Reading the interface between an antibody and a PDZ protein

The target is human Golgi-associated PDZ and coiled-coil motif-containing protein, and the binder is an antibody Fv. All structures and outcomes here are model predictions, untested by experiment.

Target: HHHHHHHHHHSSGHIEGRHMENLYFQGIRKVLLLKEDHEGLGISITGGKEHGVPILISEIHPGQPADRCGGLHVGDAILAVNGVNLRDTKHKEAVTILSQQRGEIEFEVVYV

Starting design: VH: EVQLVESGGGLIQPGGSLRLSCAASGLTLDKYILHWVRQAPGKGLEWVSVLYSNGNAFYADSVKGRFTISRNNSKNTLYLQMNSLRAEDTAIYYCARRSPGGLYSWGQGTLVTVSS VL: DIQMTQSPSSVSASVGDRVTITCRASQGIYNELAWYQQKPGKAPQLLIYAASKLQSGVPPRFSGSGSGTDFTLTITSLQPEDFASYYCQQAFSSYGYTFGGGTKVEIK

Predicted structure:
Amino acid sequence: HHHHHHHHHHSSGHIEGRHMENLYFQGIRKVLLLKEDHEGLGISITGGKEHGVPILISEIHPGQPADRCGGLHVGDAILAVNGVNLRDTKHKEAVTILSQQRGEIEFEVVYV
Amino acid sequence: EVQLVESGGGLIQPGGSLRLSCAASGLTLDKYILHWVRQAPGKGLEWVSVLYSNGNAFYADSVKGRFTISRNNSKNTLYLQMNSLRAEDTAIYYCARRSPGGLYSWGQGTLVTVSS
Amino acid sequence: DIQMTQSPSSVSASVGDRVTITCRASQGIYNELAWYQQKPGKAPQLLIYAASKLQSGVPPRFSGSGSGTDFTLTITSLQPEDFASYYCQQAFSSYGYTFGGGTKVEIK
């Protein structure tokens, strides 16, 4: 099931100056999301190990758990979920891991 | 209203075992991220263990291999199985619930004394 | 493990004083830092999370600042109920939530 496939164009925008160095030090965040058992997370993702990029949030679906929690944003890389490392995970593996999470879910994310 | 009540502490000899319980009311434990934190008498706080909602567990290096965090969903109770106890494990043990930002809900603690 | 060095270990102060407590991490932890208050014989209570965000119900005289490795808790006008021990805790590592050594704030 490949409705997530897209052309990714990873370009590192250069943000110069001392202000952007402070952003990098404040980039990684822990975000809690609460969902009911029959809800999805309310996100779409792109990327993965086979594409040479992190797992990235591409959509936040209105009114669903990710939107309601307020702490997740399009462009965030998901580094881990409930202690499961996603830094080196293929796309489909990440979809499976994320879909299996229940209740109170801790995301480790960074905006890149 | 969330309440967490620890029990099972007591006096034990080095090398012994105890199981601590943390009974919850006002929440269903299986949905939440749960911690054990300890405090030796007159000393600071020390993180011991976390149990994530997916069942993943992690431990401080000082207790790895000796302590096991678990829960029983039908009893709505969190446990800490402590084996091979040492004098330095003497502490008040708190259970706590993770909330956005930190450990917001705490029990009153239960005292474990390891002494020969 | 990420080591958290908290100072001072104690401070004597009077009601109305400004009190500043610092916490230093052994490596960068971004803003993943919490502050707790603990009164004798009681469980700790969360004051501040994400370095600077006040927990609901915490008086505005408490504030937190810092990022990276250096963090500060400030009480701008000390009240009688603020005489307690304070702890920082890093929440950066999902498997090592280390605390600082604590700061006891005592009446002068």

Numbering runs sequentially along each chain rather than following an antibody scheme. The starting design sits across target strands and neighbouring loops. Heavy-chain Arg97 and Arg98 form salt bridges with target Glu104 and Glu106, while CDR-H2 meets the loop around target Asn82. The light chain lies along target Ile28 and Lys30. Each variant is compared with the working design, the best so far.

1. Is it true that arginine in place of heavy-chain Tyr32, serine in place of light-chain Phe92 and lysine in place of light-chain Tyr97 would leave binding unaffected? Result: No, predicted binding rises greatly, and all three changes carry forward. Arg32 keeps the tyrosine's packing on target Glu104 and adds a salt bridge. Ser92 trades packing on target Ile28 for a hydrogen bond to its backbone. Lys97 pairs with target Glu106, which the tyrosine only grazed, though it also nears the positive target Lys30. Matching the glutamates' charge plausibly helps, but no single change can be credited.

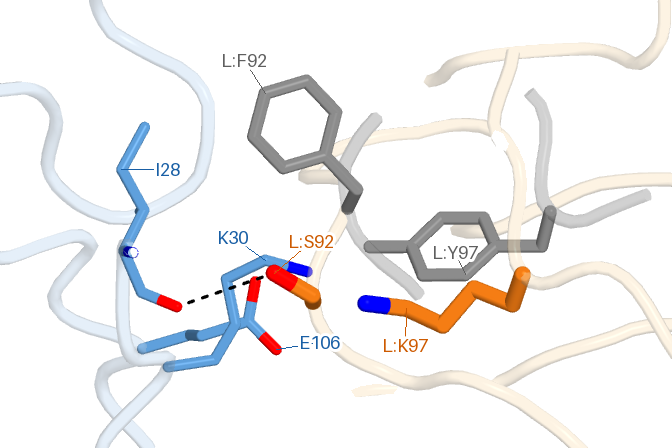
Light-chain Ser92 and Lys97 in place of Phe92 and Tyr97, with target Ile28, Lys30 and Glu106; old side chains are gray, new ones orange and target residues blue. These views use one predicted model apiece and draw its polar contacts as dashes; the text goes by what most predictions agree on, which may be fewer bonds.

2. Is predicted binding worse or better with valine in place of heavy-chain Ser53? Result: Better, and valine joins the working design. Serine hydrogen-bonds to target Asn82 and the backbone of Arg102 and Glu104; valine instead rests against the latter two. A compact nonpolar group may suit this spot better than a hydroxyl. Heavy-chain Arg98 also gains a hydrogen bond to the target Lys30 backbone.

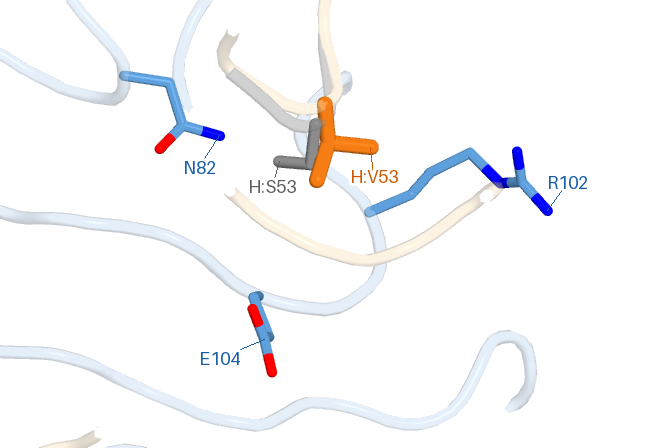
Valine in place of heavy-chain Ser53, with target Asn82, Arg102 and Glu104.

3. Is arginine in place of light-chain Tyr30 predicted to strengthen or weaken binding? Result: To weaken it, so tyrosine stays. The ring lies against target Gln26, Gly27 and Arg29. Arginine loses Gln26 and brings its positive charge close to Arg29, where repulsion is a likely cost.

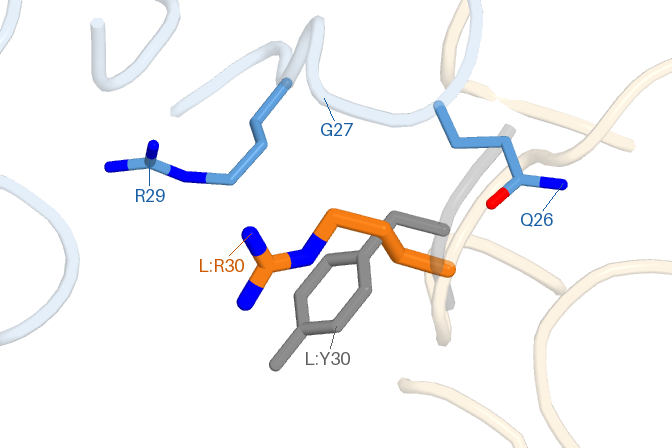
Arginine in place of light-chain Tyr30, with target Gln26, Gly27 and Arg29.

4. Does the design gain or lose affinity with serine in place of heavy-chain Asn54? Result: It loses a great deal of predicted affinity, and the change is dropped. The asparagine hydrogen-bonds to target Gln101 and the Asn82 backbone. Serine is polar too, but apparently too short to bridge them.

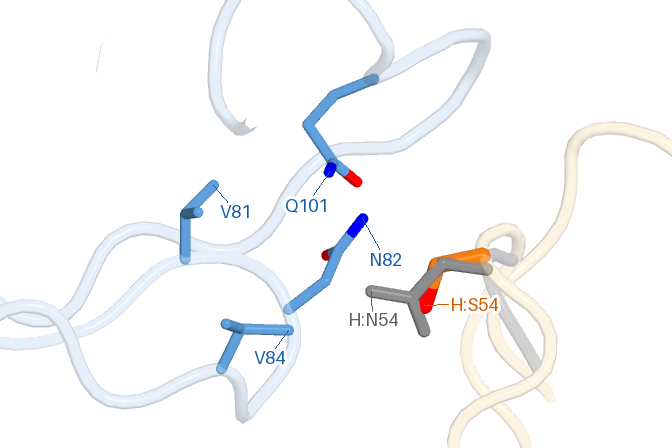
Serine in place of heavy-chain Asn54, with target Val81, Asn82, Val84 and Gln101.

5. Would binding be unaffected by phenylalanine in place of heavy-chain Tyr52, tyrosine in place of light-chain Glu32 and phenylalanine in place of light-chain Ser92? Result: No, modelled binding drops sharply, and none is kept. Phe52 preserves the ring's packing but lacks the hydroxyl that bonds to target Glu106. Tyr32 lies against target Arg29 as the glutamate did, without the complementary charge, and Phe92, like the serine, makes little contact. The missing hydroxyl is a suspect, though this variant cannot isolate it.

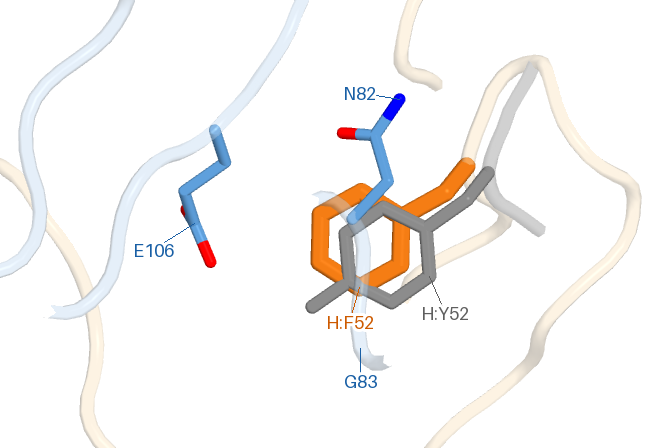
Phenylalanine in place of heavy-chain Tyr52, with target Asn82, Gly83 and Glu106.

6. Is binding worse or better with isoleucine in place of light-chain Tyr30? Result: Neither; predicted binding is about the same, and tyrosine remains. Isoleucine keeps contact with target Gln26 and Gly27 but loses Arg29. The ring seems dispensable, which supports charge as the trouble with arginine here.

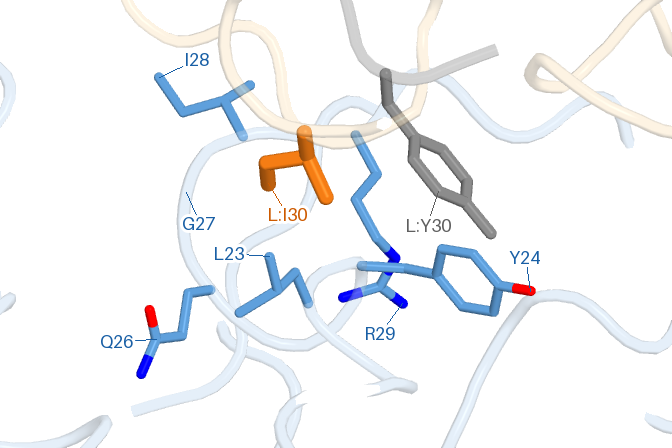
Isoleucine in place of light-chain Tyr30, with target Leu23, Tyr24 and Gln26 through Arg29.

7. Are isoleucine in place of heavy-chain Phe58, lysine in place of heavy-chain Arg98 and proline in place of light-chain Glu32 predicted to strengthen or weaken binding? Result: To weaken it, so all are discarded. Ile58 only brushes target Gly83, which the ring covered, and Pro32 loses touch with target Arg29. Lys98 stays positive yet lacks arginine's salt bridge to target Glu106, packing on Leu32 and bond to the Lys30 backbone. Charge alone may not replace arginine's reach, although any of these changes could be responsible.

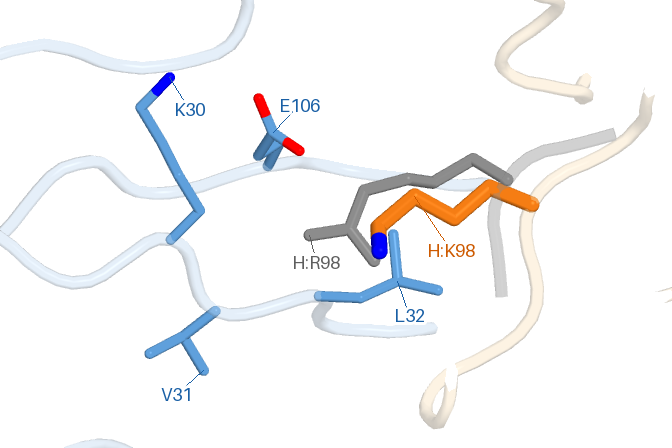
Lysine in place of heavy-chain Arg98, with target Lys30, Val31, Leu32 and Glu106.

8. Is affinity gained or lost with glutamate in place of heavy-chain Val53? Result: Much predicted affinity is lost, and valine stays. Glutamate forms a salt bridge with target Arg102 but gives up valine's packing on Glu104. Placing an acid near that acidic residue may cost more than the bridge repays.

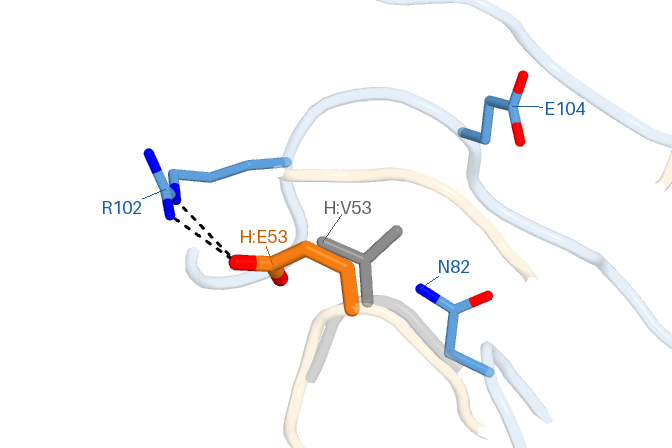
Glutamate in place of heavy-chain Val53, with target Asn82, Arg102 and Glu104.

9. Is it true that glycine in place of heavy-chain Val53 would leave binding unaffected? Result: No, computed binding falls steeply, so the working design stands. Without a side chain, the position loses its packing on target Glu104 and scarcely reaches Arg102, suggesting that this space needs filling.

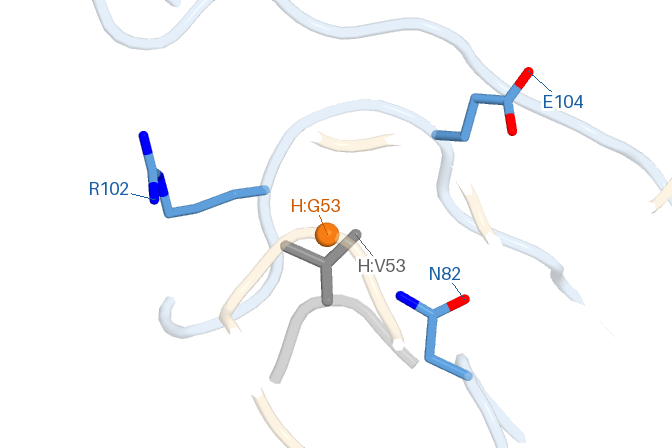
Glycine in place of heavy-chain Val53, with target Asn82, Arg102 and Glu104.

10. Is predicted binding worse or better with isoleucine in place of heavy-chain Pro100? Result: Worse, and proline is retained. Proline sits against target Leu32, whereas isoleucine only skims Leu32 and Leu34. Both are nonpolar, so proline's advantage may lie in holding CDR-H3 in shape.

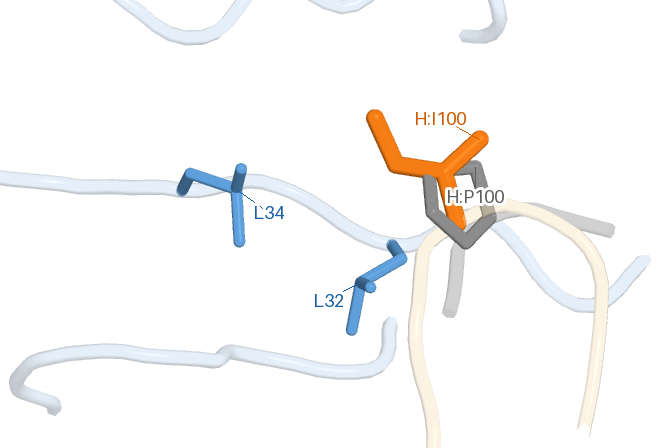
Isoleucine in place of heavy-chain Pro100, with target Leu32 and Leu34.

11. Is histidine in place of heavy-chain Tyr52 predicted to strengthen or weaken binding? Result: To weaken it greatly, so tyrosine stays. Histidine gains a hydrogen bond to target Asn82 but loses tyrosine's bond to Glu106 and its contact with Gly83. The phenylalanine variant also lacks the Glu106 bond, which points to its importance.

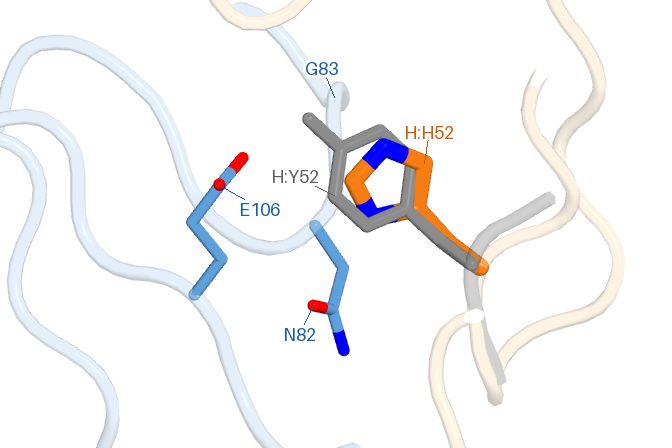
Histidine in place of heavy-chain Tyr52, with target Asn82, Gly83 and Glu106.

12. Does the design gain or lose affinity with proline in place of heavy-chain Val53? Result: It suffers a large predicted loss, and proline is set aside. Though similar to valine in size, it makes only glancing contact with target Arg102 and Glu104. Valine's branched shape probably matters, and proline may also distort the loop.

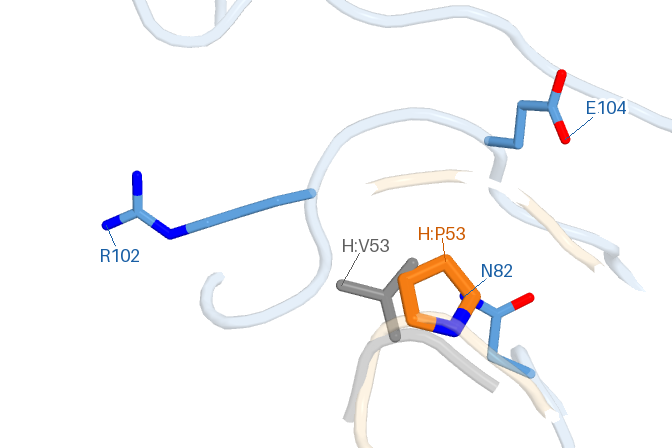
Proline in place of heavy-chain Val53, with target Asn82, Arg102 and Glu104.

13. Would tyrosine in place of light-chain Ala91 leave binding unaffected? Result: No, predicted binding drops sharply, and alanine stays. Both residues hardly meet target Lys30, so direct contacts do not explain this. Elsewhere, heavy-chain Ile33 loses packing on target Glu106 and heavy-chain Tyr52 on Gly83, hinting at an indirect disturbance.

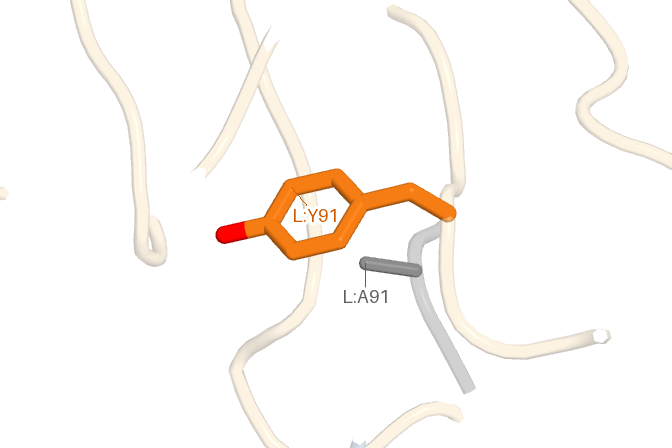
Tyrosine in place of light-chain Ala91, with no target residue near enough to draw.

14. Is binding worse or better with leucine in place of heavy-chain Arg97, serine in place of heavy-chain Arg98 and isoleucine in place of light-chain Ser92? Result: Far worse in the prediction, and none carries forward. The salt bridges from both arginines to target Glu104 and Glu106 vanish. Ile92 gains packing on target Ile28 and a backbone hydrogen bond with Lys30. Losing the charge pairs probably dominates, but the changes are not separated.

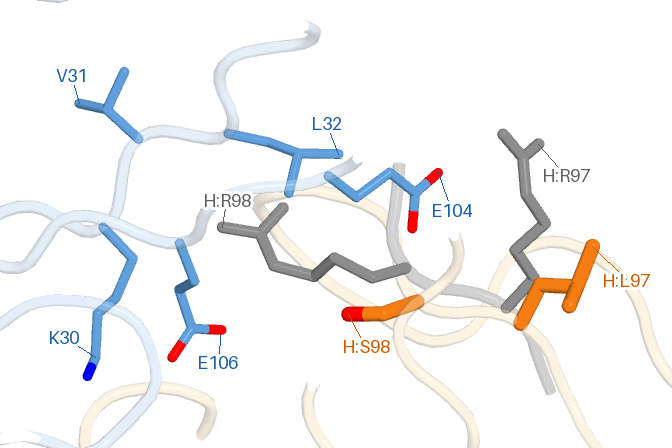
Leucine and serine in place of heavy-chain Arg97 and Arg98, with target Lys30, Val31, Leu32, Glu104 and Glu106.

15. Is tryptophan in place of light-chain Ala91 predicted to strengthen or weaken binding? Result: To strengthen it, and tryptophan is kept. Where alanine only grazed target Lys30, Trp91 makes a backbone hydrogen bond to it. Light-chain Ser92 regains one too, while heavy-chain Arg98 loses its own. Tryptophan may seat CDR-L3 more favorably without the heavy-chain packing losses seen with tyrosine, though the contacts do not show why the two rings differ.

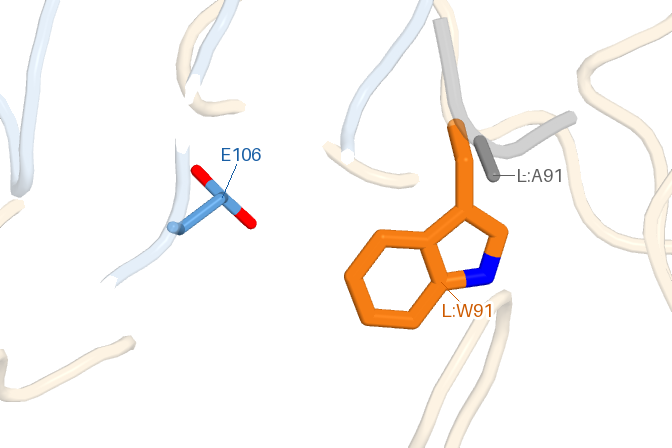
Tryptophan in place of light-chain Ala91, with target Glu106.

The best design, predicted to bind far better than the start, carries heavy-chain Arg32 and Val53 with light-chain Trp91, Ser92 and Lys97.

Final design: VH: EVQLVESGGGLIQPGGSLRLSCAASGLTLDKRILHWVRQAPGKGLEWVSVLYVNGNAFYADSVKGRFTISRNNSKNTLYLQMNSLRAEDTAIYYCARRSPGGLYSWGQGTLVTVSS VL: DIQMTQSPSSVSASVGDRVTITCRASQGIYNELAWYQQKPGKAPQLLIYAASKLQSGVPPRFSGSGSGTDFTLTITSLQPEDFASYYCQQWSSSYGKTFGGGTKVEIK

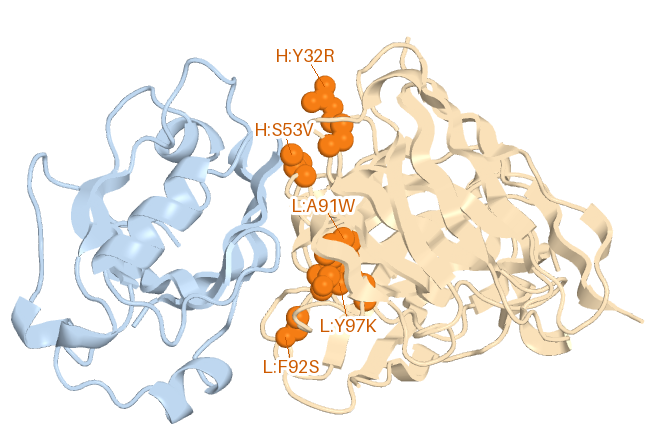
The whole final complex, with the target pale blue, the binder pale orange and side chains that differ from the start as orange spheres.

The predictions favor a binder that meets target Glu104 and Glu106 with arginines at heavy-chain 97 and 98 and a tyrosine hydroxyl at heavy-chain 52. Heavy-chain Arg32 and light-chain Lys97 belong to a favorable set of changes, but their salt bridges do not persist in the final model. The heavy chain also does best with compact, branched valine at 53, asparagine at 54 to link target Asn82 and Gln101, and proline at 100 against target Leu32.

In the light chain, the predictions favor tryptophan at 91, with CDR-L3 hydrogen-bonding to target Lys30, and accept tyrosine or isoleucine at 30. They argue against positive charge beside target Arg29, tyrosine at light-chain 91, and glutamate, glycine or proline at heavy-chain 53. Avoid giving up an established contact with the two target glutamates merely to gain a new bond nearby.